# Fitting an antibody to a YopX family protein

How does a binder grip a surface where charged and oily side chains lie side by side? Charges need partners or water, while nonpolar groups favor a close, dry fit. This site on a YopX family protein from Bacillus poses both demands, mixing lysine, arginine and glutamate with proline, valine and aromatic rings. Every structure and effect described here is computed, not measured.

The target sequence: MSIIKIRYAFRHKETGNIELKTYSIGQLEGRPARKLSPVFCEEFGYELINRDLYTGLKDKNGREIYDHDLAVFLGRTYTVCYFNGYYALTLNSSNINCIPLNSGIQIEVIGDVYQKPKVLGGAKR

The starting binder, an antibody Fv: VH: QITLKESGPTLVKPTQTLTLTCTVSGFSLTLFSVHWIRQPPGKALEWLGVIDYDDDKDYNAAFMSRLTITKDNSKNQVVLTMNNMDPVDTATYYCARMADLLMAFLYWGQGTLVTVSS VL: DIQMTQSPSSLSASVGDRVTITCKASQDIMENLAWYQQKPGKAPKLLIYDTSKRYTGVPDRFSGSGYGTDFTFTISSLQPEDIATYFCQQSGYYPYTFGQGTKLEIK

Binder residues are marked VH or VL, for the heavy and light variable domains, and are numbered sequentially along each chain, not by an antibody scheme. Each step mutates the running best, initially the starting binder, and is compared with it.

## The VL loops around the target's Gln27 and Arg31

VL Y96D puts an aspartate in CDR-L3, where the tyrosine only grazes the target's Arg31. Does the variant lose affinity? Yes, predicted affinity falls, and the tyrosine stays.

An acid near an arginine sounds attractive, but the variant has no reliable pose in which to look for a salt bridge. So faint an original contact does not explain the loss.

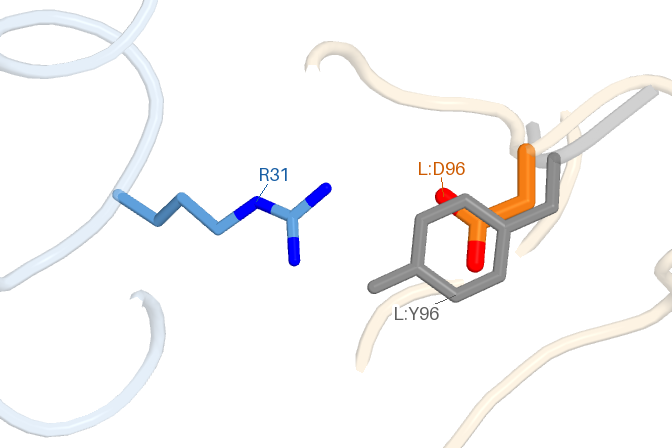
VL Y96D near the target's Arg31, with the old side chain in gray, the new one in orange and target residues in blue. Only one of the repeated predictions is pictured each time, with dashes for its possible hydrogen bonds; the text follows the consensus of the predictions, so the two can differ.

VL N32H replaces a CDR-L1 asparagine that lightly touches the target's Gln27. Is this a neutral change for binding? Yes, it is predicted to be about neutral, and it is not carried forward.

The histidine hydrogen-bonds to the backbone of the target's Thr22 and rests against its Tyr23, while VL Glu31 also gains a hydrogen bond to Thr22. These bonds may only repay the cost of taking polar groups out of water.

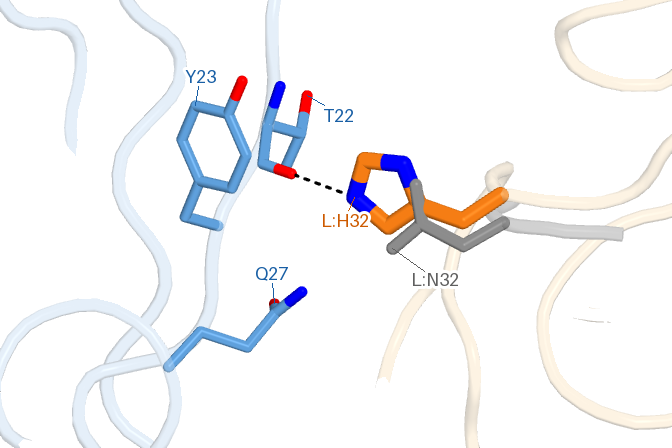
VL N32H with the target's Thr22, Tyr23 and Gln27.

VL Y93S shortens a CDR-L3 tyrosine that hydrogen-bonds to the target's Ser24 and lies against its Gln27. Would you keep this variant or drop it? Drop it, because predicted binding suffers.

The variant cannot be placed with confidence. Serine retains a hydroxyl, but probably lacks the reach and surface to make the contacts that tyrosine supplies in this design.

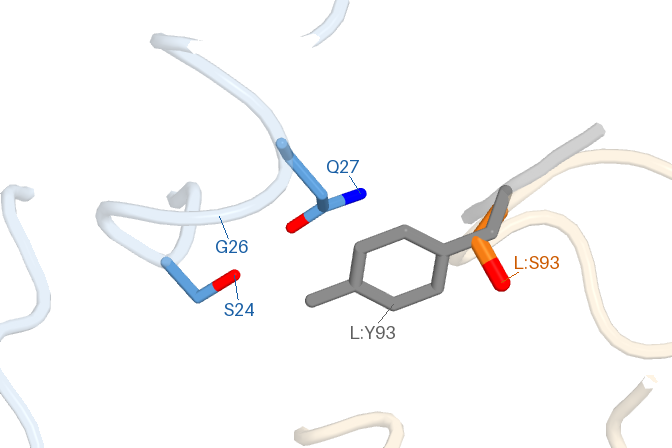
VL Y93S with the target's Ser24, Gly26 and Gln27.

## CDR-H2 and CDR-L3

VH Y53G removes a CDR-H2 side chain that hydrogen-bonds to the target's Arg34. How would you rate this mutation? It is most likely harmful, since modelled binding weakens, and the running best is unchanged.

No dependable pose emerges. Glycine gives up both ring and hydroxyl and makes the backbone more flexible, any of which could contribute.

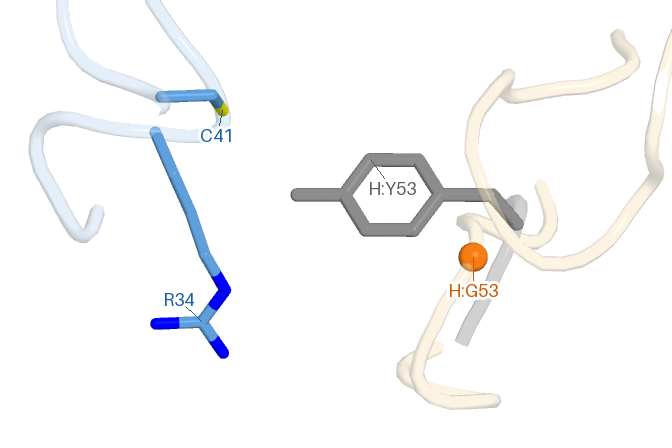
VH Y53G with the target's Arg34 and Cys41.

VL G92Y adds a large side chain to CDR-L3, where glycine makes a backbone hydrogen bond to the target's Gln27. Is the binder improved? It appears so: predicted binding strengthens, and this variant becomes the running best.

VL Tyr92 keeps the backbone bond, packs against the target's Ser24 and Gln27, and hydrogen-bonds to that serine. Covering more surface while satisfying a polar group probably explains the gain. Elsewhere, VL Tyr93 loses its own bond to Ser24, VH Phe32 meets the target's Phe44, and VH Met103 leaves the target's Leu36.

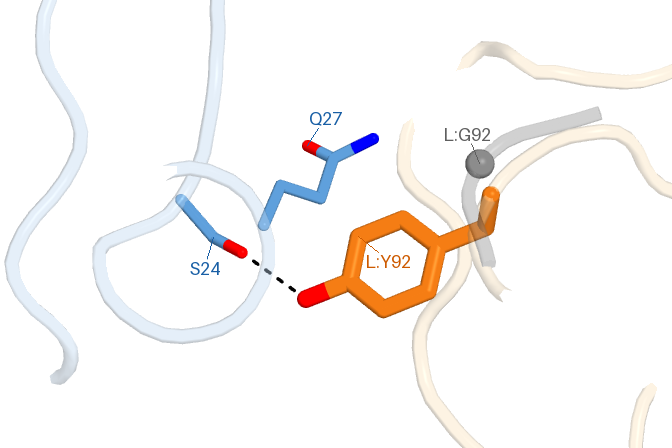
VL G92Y with the target's Ser24 and Gln27.

VH Y53V replaces a tyrosine that now only brushes the target's Arg34, Lys35 and Cys41. How does this change binding? It sharply erodes predicted binding, so the tyrosine is retained.

There is no trustworthy pose, and those light contacts hardly account for so large a loss. Since glycine also does poorly, the position may need a broad ring, whether to cover the target or to shape the loop.

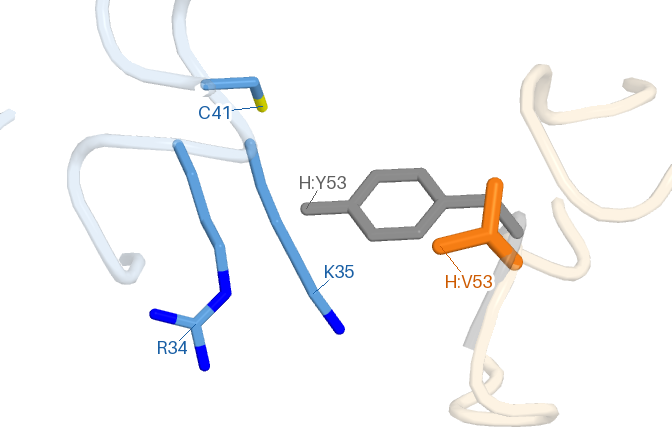
VH Y53V with the target's Arg34, Lys35 and Cys41.

## CDR-L1 and the target's strands

VL M30I and VL N32S arrive together in CDR-L1. The methionine lies across the target's Lys5, Thr22, Tyr23 and Ser24, while the asparagine just reaches its Gln27. Does this variant lose affinity? Yes, the computed loss is large, and neither mutation is kept.

Its placement is uncertain. Flexible methionine may follow the strand surface in a way that branched isoleucine cannot, but the serine could also be responsible, and this step cannot separate them.

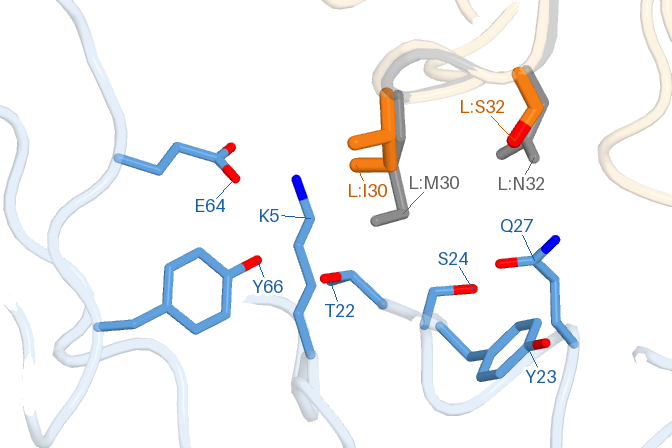
VL M30I and N32S with target residues including Lys5, Thr22, Tyr23, Ser24 and Gln27.

## The VH loops and the target's helices

VH Y53I is paired with VH L101N. The tyrosine skims the target's Arg34, Lys35 and Cys41. The leucine, in CDR-H3, packs against the target's Glu19, Pro38 and Tyr46 and makes a backbone hydrogen bond to its Lys21. Is the pair neutral for binding? No, it is predicted to be strongly detrimental and is set aside.

No reliable pose is available. Losing an aromatic ring and making a nonpolar contact polar are both plausible causes, though their shares are unknown.

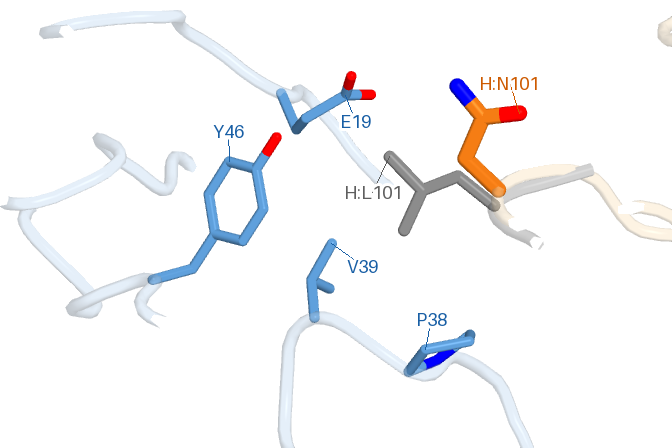
VH L101N with the target's Glu19, Pro38, Val39 and Tyr46.

VH D52Y and VH Y53W enlarge neighboring CDR-H2 residues. The aspartate lies against the target's Lys35 and forms a salt bridge with it, while the tyrosine has glancing contact with the target's Arg34, Lys35 and Cys41. Would you keep this variant or drop it? Keep it: predicted binding improves, and both mutations enter the running best.

VH Tyr52 still packs against Lys35, and VH Trp53 settles on the target's Cys41 and Phe44, the latter no longer met by VH Phe32. VH Asp58 gains a salt bridge to Lys35 as VH Asp54 loses one, and framework residue VL Tyr67 gains a hydrogen bond to the target's Lys5. The rings plausibly bury more nonpolar surface while other acids balance the lysine, but neither mutation can be credited alone.

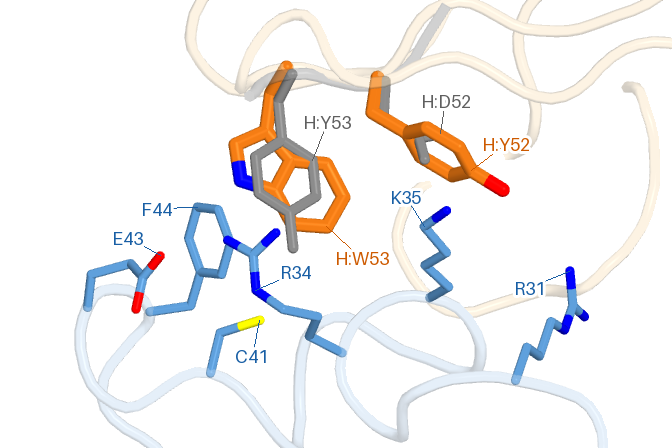
VH D52Y and Y53W with target residues including Arg34, Lys35, Cys41 and Phe44.

## CDR-H3 between the target's Glu19 and Pro38

VH L101R introduces a positive charge where leucine now rests on the target's Glu19 and Pro38, with a backbone hydrogen bond to its Lys21. How would you rate this mutation? It is most likely harmful, as computed binding declines, and leucine stays.

Arginine keeps the backbone bond and the Glu19 contact, even adding a salt bridge there, but no longer packs against Pro38. The ion pair may be worth less than the nonpolar fit it displaces.

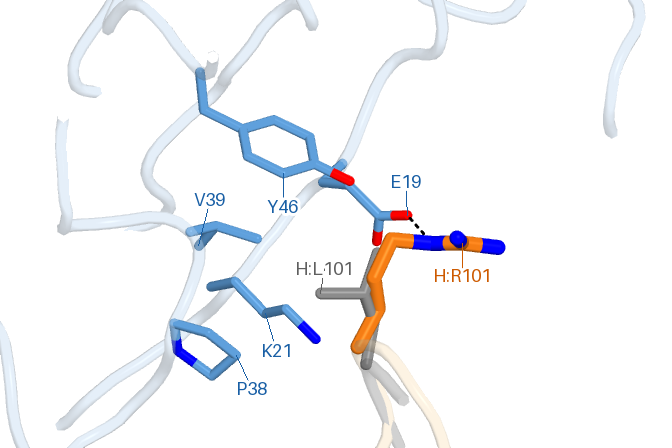
VH L101R with target residues including Glu19, Lys21 and Pro38.

VH L101F puts an aromatic ring in place of the same leucine, against the target's Glu19 and Pro38. Is the binder improved? It appears not: predicted binding worsens, and the variant is dropped.

Phenylalanine preserves leucine's contacts and also reaches the target's Val39 and Tyr46, so the contacts alone do not explain the result. Perhaps the larger, rigid ring fits only with some strain.

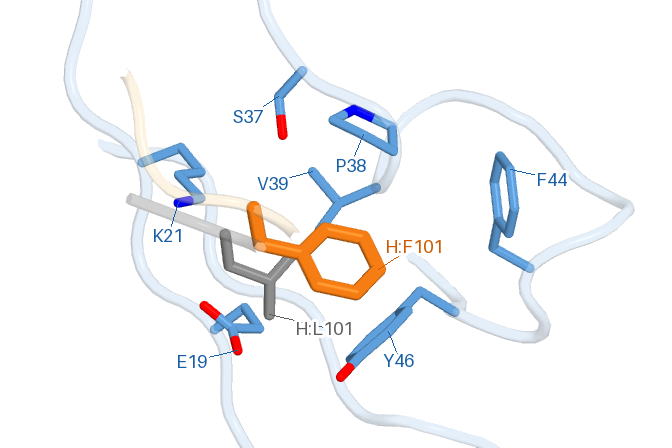
VH L101F with target residues including Glu19, Pro38, Val39 and Tyr46.

VH L101D places a negative charge where leucine touches the target's Glu19 and Pro38 and bonds through its backbone to the target's Lys21. What does this do to binding? It erodes modelled binding, and the running best stands.

Aspartate forms a salt bridge with Lys21, but leucine's packing and backbone bond disappear and the pose shifts. VH Trp53 trades the target's Cys41 for its Lys35, Leu36 and Arg34 backbone, while VL Met30 loses the target's Lys5 and Ser24. This suggests that the leucine helps position both domains.

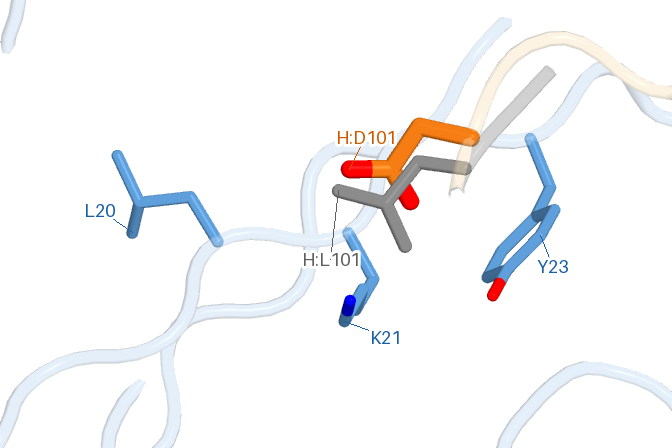
VH L101D with the target's Leu20, Lys21 and Tyr23.

VH L101N, now on its own, swaps the leucine lying on the target's Glu19 and Pro38 for an uncharged amide. Does the variant lose affinity? Yes, predicted affinity drops steeply, and leucine remains.

No convincing pose is found. Asparagine is close to leucine in size, which points to polarity as the problem. Together, the substitutions suggest a need for both nonpolar character and leucine's shape.

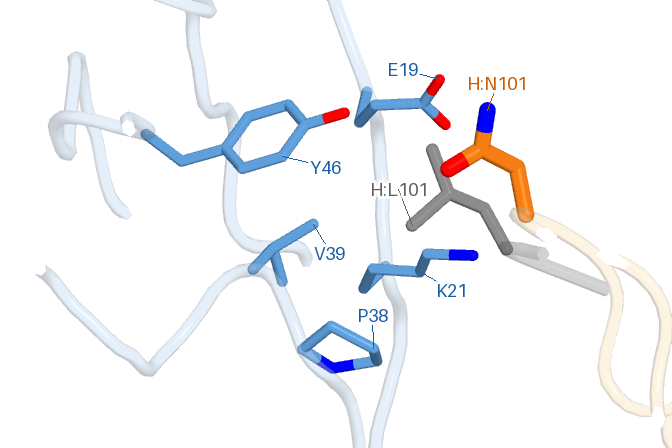
VH L101N with target residues including Glu19, Lys21 and Pro38.

## CDR-L3 near the target's Gly26 and Arg31

VL Y96Q replaces the tyrosine in marginal contact with the target's Arg31. Is this change neutral for binding? No, it is computed to be severely detrimental and is discarded.

The pose is again uncertain, and direct contact explains little. Because aspartate also fares poorly here, the ring may support CDR-L3 or the junction between VH and VL.

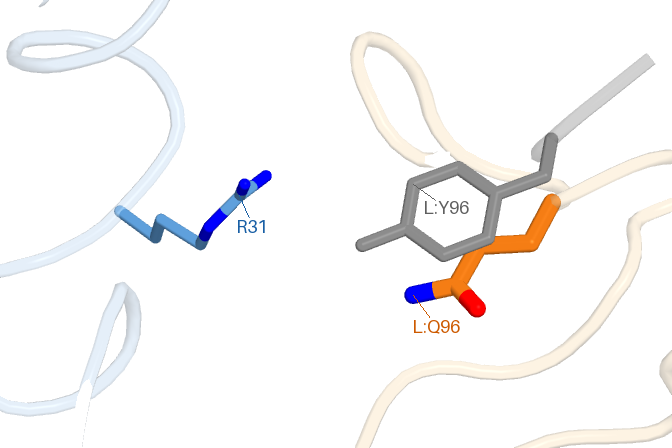
VL Y96Q with the target's Arg31.

VL Y93S is made on the current running best, where the tyrosine only grazes the target's Gly26. Would you keep this variant or drop it? Keep it, because predicted binding improves, making it the running best.

The serine has no stable target contact, and the salt bridge to the target's Lys35 passes from VH Asp58 back to VH Asp54. The same mutation hurts in the starting binder, where VL Tyr93 bonds to the target's Ser24. With VL Tyr92 doing that job, the neighboring ring is probably dispensable, although the contacts do not clearly show why removing it helps.

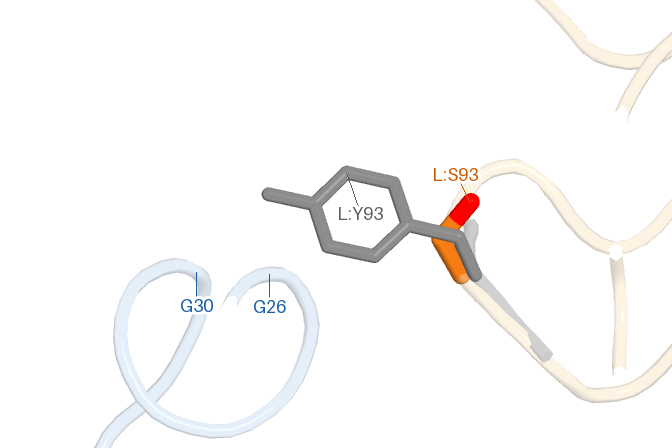
VL Y93S with the target's Gly26 and Gly30.

## The whole interface

The best design overall carries VH D52Y and Y53W with VL G92Y and Y93S. Its predicted binding is far better than that of the starting binder, and its modelled interface is moderately confident.

Its sequence: VH: QITLKESGPTLVKPTQTLTLTCTVSGFSLTLFSVHWIRQPPGKALEWLGVIYWDDDKDYNAAFMSRLTITKDNSKNQVVLTMNNMDPVDTATYYCARMADLLMAFLYWGQGTLVTVSS VL: DIQMTQSPSSLSASVGDRVTITCKASQDIMENLAWYQQKPGKAPKLLIYDTSKRYTGVPDRFSGSGYGTDFTFTISSLQPEDIATYFCQQSYSYPYTFGQGTKLEIK

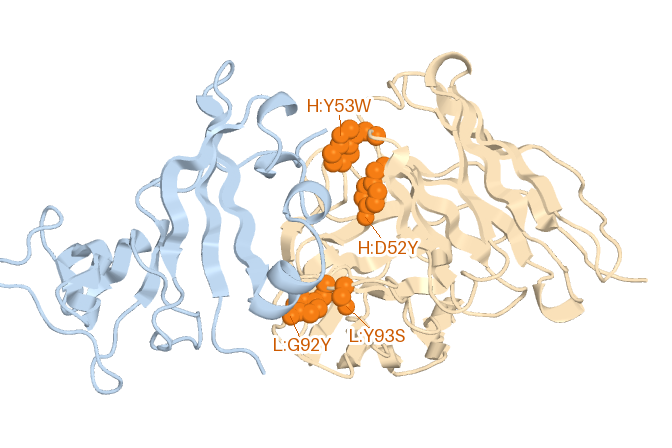
The final complex, with the target in pale blue, the binder in pale orange and side chains that differ from the start as orange spheres.

Along the target's helices, the predictions favor aromatic rings with an acid nearby. VH Tyr52 and Trp53, favored as a pair, cover the target's Arg34, Lys35, Cys41 and Phe44, while VH Asp54 and Asp56 also engage Lys35. At VH position 101 they favor leucine, which fits against the target's Glu19, Pro38 and Tyr46 and makes a backbone bond to its Lys21.

In VL, they favor Tyr92 on the target's Ser24 and Gln27, with a small serine beside it once that tyrosine is present. VL Tyr96 is worth preserving despite its slight contact, and flexible VL Met30 may be too, though it is only changed in a pair. VL Tyr94 meets the target's Arg31 and VL Tyr67 its Lys5 and Glu64, but neither is varied.

The predictions argue against small or branched aliphatic residues at VH position 53, charged, polar or bulkier ones at VH position 101, and trading the ring at VL position 96 for an acid or amide. They also caution against giving up a good nonpolar fit merely to gain a salt bridge.